# Side-chain edits in a minibinder against a cupin

The binder covers a surface of the target, a cupin, where β-strands and neighbouring loops present a mix of aromatic, polar and charged side chains. It is a helical minibinder of 76 residues.

Target sequence: MRRASLDFEGFFDVRQTTDDAQAAQMTLSPGQSTGGPDNLHADSDQWLYVTSGSGRATVDGEDVRFAAGDLLVIEAGETHEIENDGDEPLETLNLYVPPIY

Starting design: GLERLTKKEVRELEEIIEQIRRKPLTKEEFKKEARAFFKRLAKLYKEGRLTAEQYSRLTKKAFAVAEEKGFYADLV

Computed backbone of the complex, before any changes:
């Protein structure tokens, strides 16, 4: 068993990695986005859980709003951009299946 | 299995991150170097040559450089 606490310090931090999955925390400041609306992960699904804050995801060109408690799955090959269009920090837990970093 | 990296070898990986930060790279050049570095770290970790703490710390440093340069798009 391995334990890590999510402190959401910094932009992006890989917290746990196993053979099958990888967990990272991500914090976007108000107005910040991941950029690159053509960004994708070719071989991994990305599970994104919103721990705090709210925002907008553009996935394969489709806009979806989300807030704390929402869980998204961005499937392998889907383009995406995550934006904090609110006024509080957006904090997310991201699982990559399989690992990519 | 392979042996754990020494403290000196881990510091050499940290120095690679600092060299990347100091280079006047274009966005595409930075993305290529960062992806290669992440791939190298992942291999070392899978081989048992990095601890989980070292792996997390090194990746966190690399993402901090990407954020500082504004080149994190297409990495996350």
């Amino acid at each position: 068993m391995r334990r890590a606490s999510l402190d959401f310090e910094g932009f992006f931090d890989v917290r746990q990695t196993t053979d099958d999955a990888q967990a990272a925390q991500m914090t976007l400041s108000p107005g910040q986005s991941t950029g690159g609306p053509d960004n994708l992960h070719a071989d991994s699904d990305q599970w994104l859980y919103v721990t705090s804050g709210s925002g907008r995801a553009t996935v394969d060109g489709e806009d979806v709003r989300f807030a704390a408690g929402d869980l998204l799955v961005i499937e392998a090959g889907e383009t995406h951009e995550i934006e904090n269009d609110g006024d509080e920090p957006l904090e997310t837990l991201n699982l990559y299946v399989p690992p990519i970093y | 299995g392979l042996e754990r990296l020494t403290k000196k070898e881990v510091r050499e990986l940290e120095e690679i991150i600092e060299q990347i930060r100091r280079k006047p790279l274009t966005k595409e050049e930075f993305k290529k170097e960062a992806r290669a570095f992440f791939k190298r770290l992942a291999k070392l970790y899978k081989e048992g040559r990095l601890t989980a703490e070292q792996y997390s710390r090194l990746t966190k440093k690399a993402f901090a450089v990407a954020e500082e340069k504004g080149f994190y798009a297409d990495l996350v």

All structures and effects on binding described here come from computational prediction, not from experiment. Each round edits the template, the best design so far, and is compared with it. Residues belong to the binder unless assigned to the target.

## Round 1: K to L at position 60, F to R at position 63

In helix 3, K60 forms a salt bridge with target D13, and F63 lies against target F12 and Y101. The variant ranks worse and cannot be placed reliably. Losing the charge pair, the aromatic packing or both may be responsible.

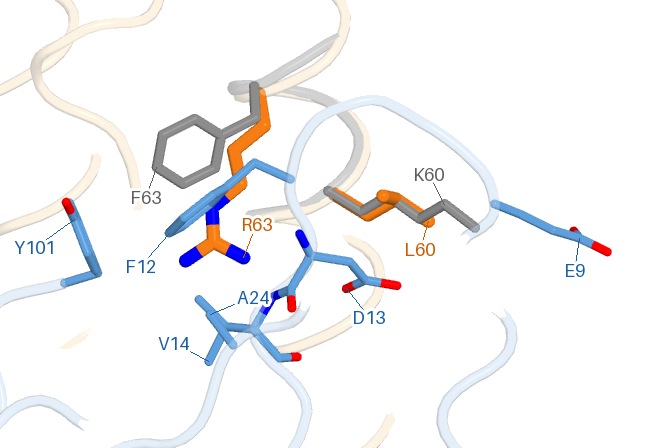
K to L at position 60 and F to R at position 63, overlaid on the template pose near target F12, D13 and Y101 (old side chains gray, new orange, target blue). Each close-up shows one of several predicted models, with close polar atoms joined by dashes; some don't hold up in repeat predictions, and the text doesn't count them.

## Round 2: E to D at position 67, D to P at position 74

E67 in helix 3 contacts target F11, while D74 in helix 4 grazes target G36 and N39. These edits are predicted to impair binding. The new contacts are uncertain, but proline may distort the helix, and aspartate has less reach than glutamate.

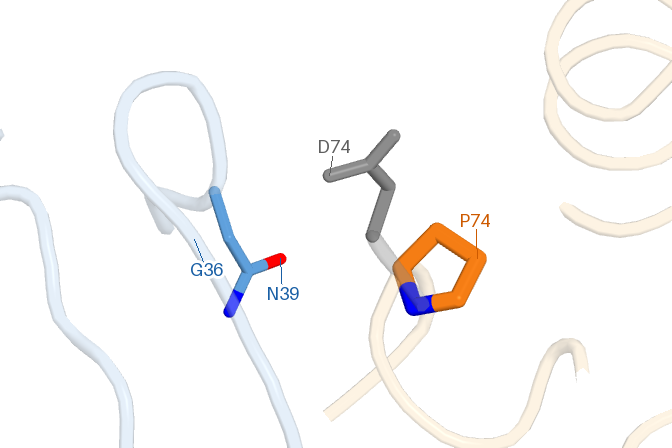
D to P at position 74, beside target G36 and N39.

## Round 3: F to R at position 38, K to G at position 60

F38 in helix 2 only brushes target Y101, and K60 pairs with target D13. The combination is expected to hurt, and no dependable pose emerges. Glycine cannot keep the salt bridge and may loosen helix 3, while arginine may suit a hydrophobic position poorly.

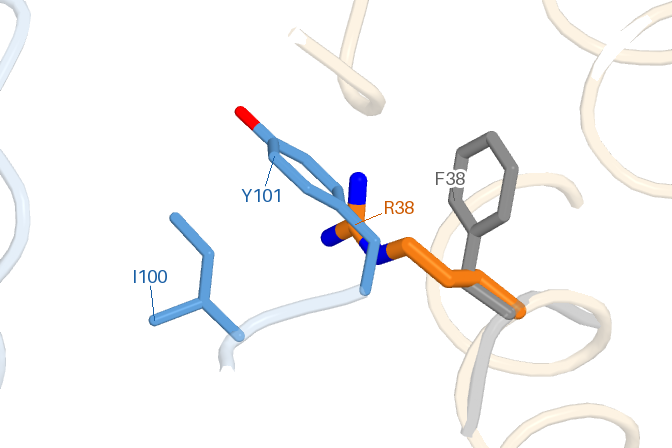
F to R at position 38, overlaid on the template pose near target I100 and Y101.

## Round 4: F to A at position 38, D to P at position 74

Both residues make marginal contact, F38 with target Y101 and D74 with target G36 and N39. This design is predicted to bind worse. Its placement is unresolved, and the cost may lie in the binder's own fold.

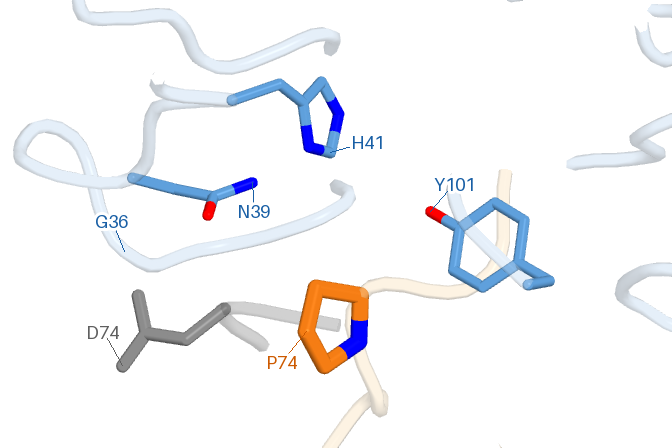
D to P at position 74, overlaid on the template pose near target G36 and N39.

## Round 5: F to A at position 63, A to H at position 73

F63 meets target F12 and Y101, and A73 in helix 4 rests on target G35. The result ranks worse, with no clear binding geometry. Alanine plausibly leaves a gap where the ring was, and histidine may crowd the target loop.

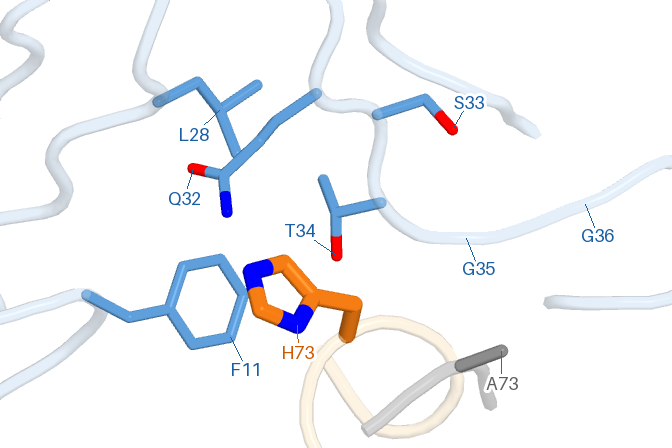
A to H at position 73, beside target T34 and G35.

## Round 6: T to I at position 59, F to D at position 63

T59 in helix 3 just reaches target V14, a turn away from where F63 meets target F12 and Y101. The pair is predicted to be deleterious. No contacts can be assigned with confidence, though a carboxylate would probably be unfavourable among those rings.

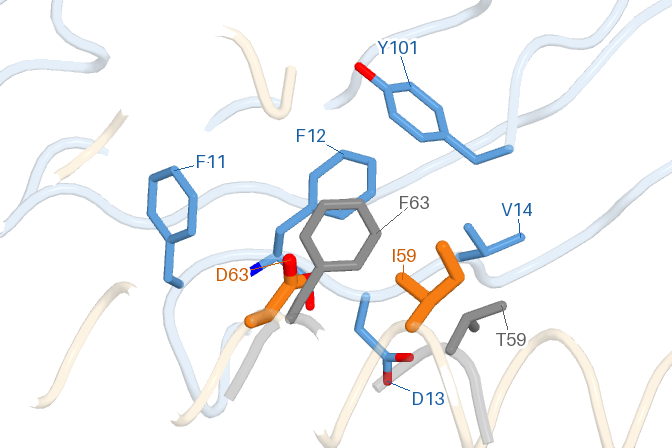
T to I at position 59 and F to D at position 63, near target F12, V14 and Y101.

## Round 7: D to H at position 74, V to Q at position 76

D74 skims target G36 and N39. The terminal V76 nestles against target F11, F12 and T34, and its backbone hydrogen-bonds to target N39 and H80. Binding is predicted to be worse. The pose is uncertain, but polar glutamine may be a poor match for this largely hydrophobic patch.

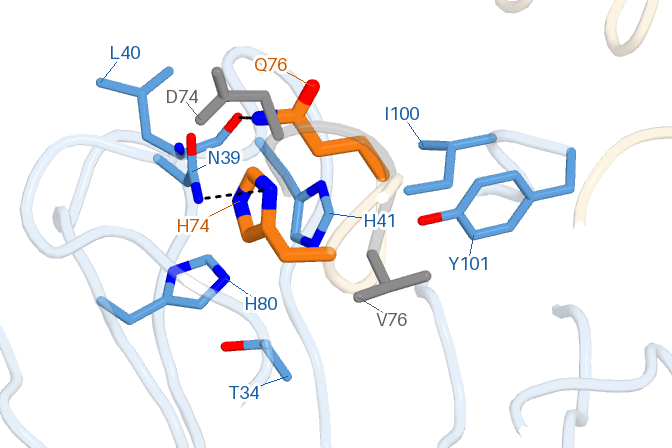
D to H at position 74 and V to Q at position 76, near target T34, N39 and H80.

## Round 8: K to W at position 60, L to I at position 75

K60 pairs with target D13, and the backbone of L75 in helix 4 hydrogen-bonds to target Y101. The edits are expected to hurt and give no trustworthy pose. Tryptophan forfeits the charge, and β-branched isoleucine may strain the helix end.

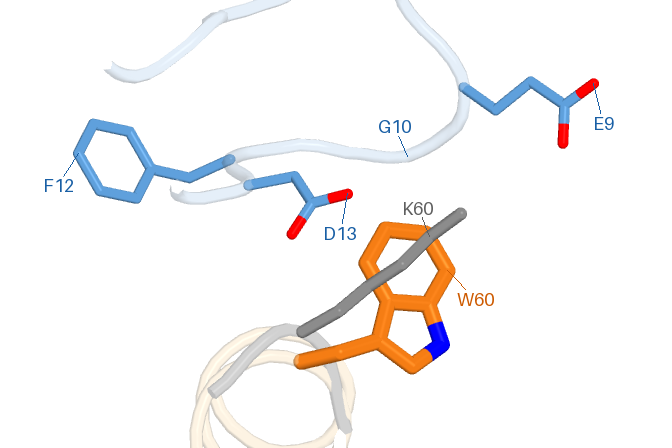
K to W at position 60, near target E9 and D13.

## Round 9: Y to L at position 72, V to I at position 76

Y72 in helix 4 contacts target F11 and T34 and hydrogen-bonds to target Q32 and the S33 backbone. V76 sits against target F11, F12 and T34. The variant ranks far better and becomes the template.

The binder shifts. L72 keeps only target F11, while I76 adds target Y101 and moves a backbone hydrogen bond from target H80 to H41. R35 gains a hydrogen bond to target N39, whereas Y45, Y55 and S56 lose theirs to target R2, Q22 and D13, respectively. Better hydrophobic fit may outweigh these polar losses, although neither edit can be credited alone.

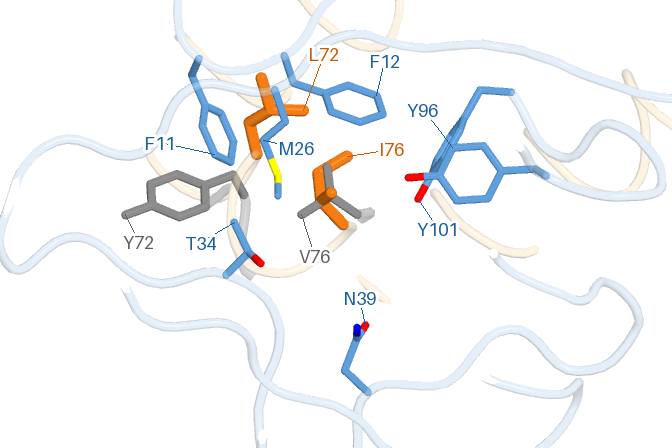
Y to L at position 72 and V to I at position 76, near target F11, F12, T34 and Y101.

## Round 10: A to I at position 42, I to L at position 76

A42 in helix 2 scarcely reaches target P99 and I100, and I76 contacts target F11, F12, T34 and Y101. Together the edits are predicted to improve binding, and both are carried forward.

I42 now packs against target P99, I100 and Y101, while L76 keeps its predecessor's packing partners. Elsewhere, K46 engages target D19 and Y45 regains target R2, but R35 releases target N39. Filling the space at position 42 is a plausible, though not isolated, cause.

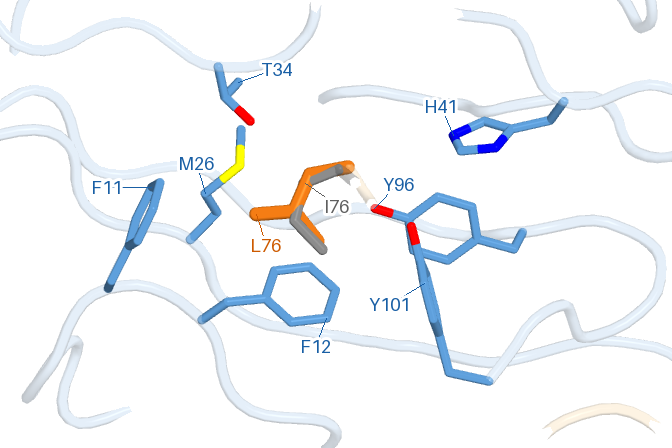
I to L at position 76, among target F11, F12, T34 and Y101.

## Round 11: Y to Q at position 55, F to Y at position 63

Y55 in helix 3 touches target T17 and hydrogen-bonds to target Q22 and the Y101 backbone. F63 contacts target F12, V14 and Y101. The change is predicted to be neutral, so the template stays.

Q55 retains only the bond to target Y101. Y63 leaves that residue but hydrogen-bonds to target D13 and the V14 backbone, so gains and losses may cancel.

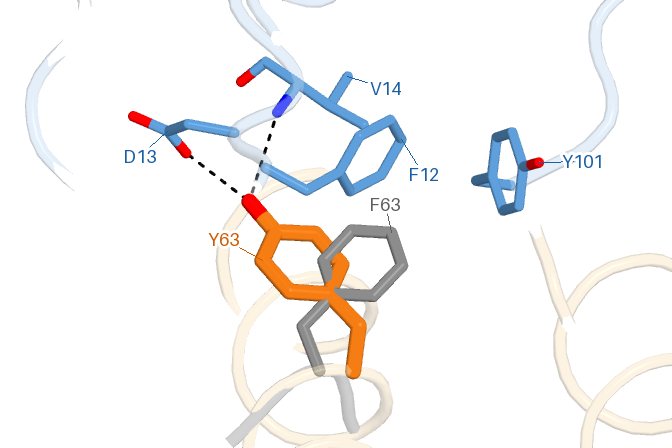
F to Y at position 63, beside target F12, D13 and V14.

## Round 12: F to Y at position 38, L to Q at position 76

F38 now leans on target Y101, as does L76, which also contacts target F11, F12 and T34. This variant is predicted to bind far worse and has no reliable pose. Both edits add polarity to a hydrophobic cluster, and glutamine at position 76 also featured in round 7, making it the likelier cause.

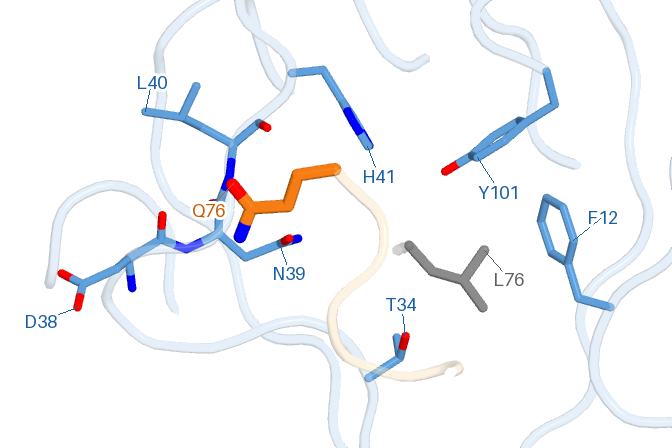
L to Q at position 76, overlaid on the template pose near target F12, T34 and Y101.

## Round 13: A to S at position 73, L to N at position 76

A73 touches target F11 and shares a backbone hydrogen bond with target G35. L76 lies among target F11, F12, T34 and Y101. The design ranks worse.

S73 adds hydrogen bonds to target T34 and G35, and N76 keeps most packing partners while bonding to target N39 and Y101. These bonds probably fail to repay the cost of stripping water from polar groups.

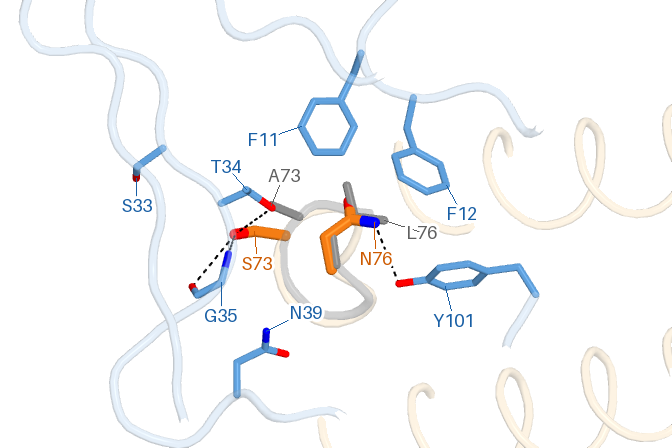
A to S at position 73 and L to N at position 76, near target T34, G35 and Y101.

## Round 14: T to R at position 59, A to G at position 73

T59 makes only glancing contact with target Y101, and A73 meets target F11 and G35. The edits are expected to help, and this design becomes the template.

R59 lies against target V14 and Y101. G73 gives up target F11 but keeps the backbone bond to target G35. R35 recovers target N39, while Y45 loses target R2 and T17. Arginine's long chain may supply packing and glycine may ease the fit, but their effects are not separated.

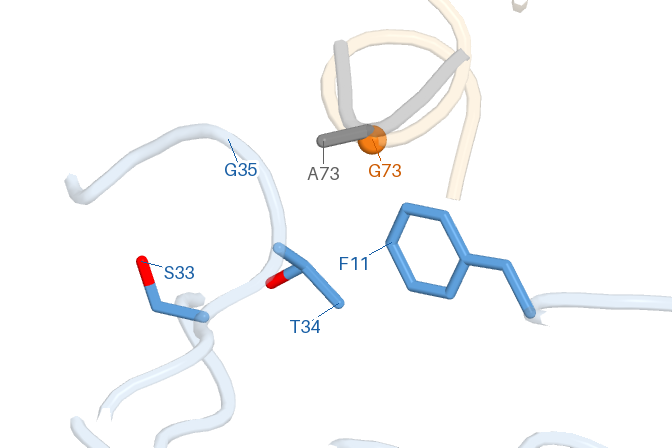
A to G at position 73, beside target F11 and G35.

## Round 15: Y to I at position 55, L to G at position 75

Y55 contacts target T17, Q22 and Y101, and the L75 backbone hydrogen-bonds to target Y101. The pair is predicted to impair binding severely, leaving the pose undefined. Glycine could still make that bond, but its flexibility may unsettle the end of helix 4 and the adjacent L76.

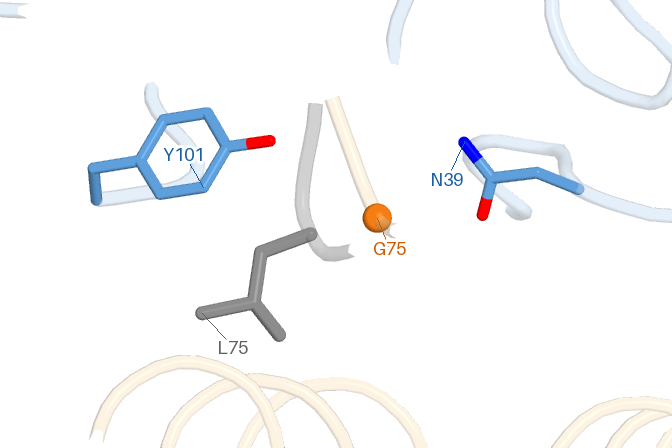
L to G at position 75, near target N39 and Y101.

## Round 16: I to V at position 42, Y to A at position 55

I42 covers target P99, I100 and Y101, and Y55 reaches target T17, Q22 and Y101. The variant ranks about the same and is not carried forward.

V42 keeps the same partners, while A55 makes no persistent contact. New contacts from Y45 to target T17 and from R59 to the target Y101 backbone may compensate. The tyrosine thus seems dispensable, which points to G75, or a poor fit of I55, as the problem in round 15.

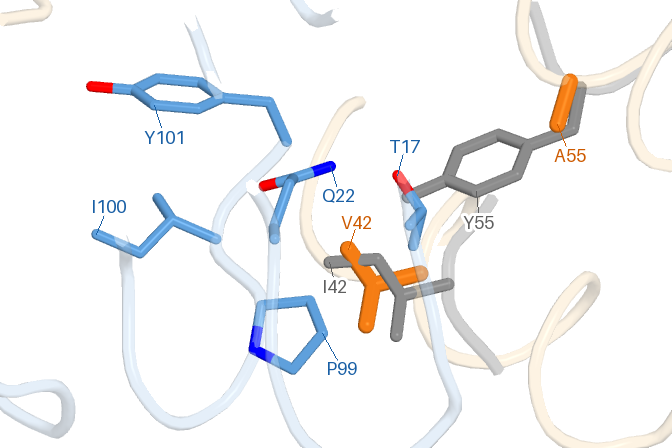
I to V at position 42 and Y to A at position 55, near target T17, Q22, P99 and Y101.

## The final design and what the target favours

The best design comes from round 14 and ranks far better than the start. It carries I42, R59, L72, G73 and L76.

Final sequence: GLERLTKKEVRELEEIIEQIRRKPLTKEEFKKEARAFFKRLIKLYKEGRLTAEQYSRLRKKAFAVAEEKGFLGDLL

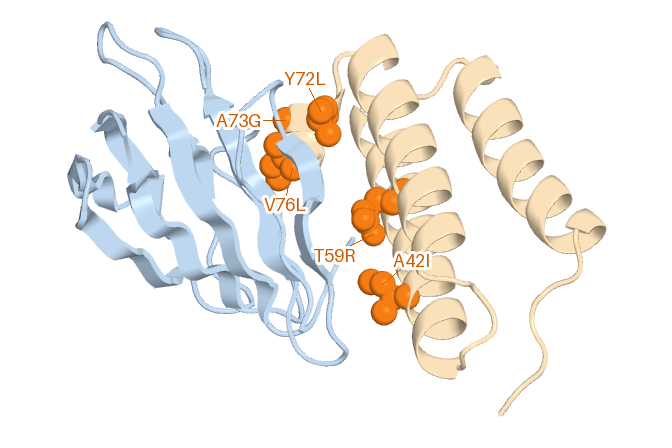
The final complex, with the target pale blue, the binder pale orange and side chains that differ from the start as orange spheres.

The predictions favour hydrophobic coverage of target F11, F12 and Y101. This means leucine or isoleucine at position 76, leucine at 72, an aromatic ring at 63, and isoleucine or valine at 42 against target P99 to Y101, supported by F38. They also favour arginine at 59 paired with glycine at 73. Backbone hydrogen bonds from positions 73, 75 and 76 secure the binder's tail, whereas position 55 tolerates some variation.

Because the edits came in pairs, the liabilities are inferred. The predictions disfavour polar amides at 76, charged or small residues at 63, proline at 74, and replacement of F38, K60 or L75. Extra hydrogen bonds are not expected to make up for weaker hydrophobic packing on this surface.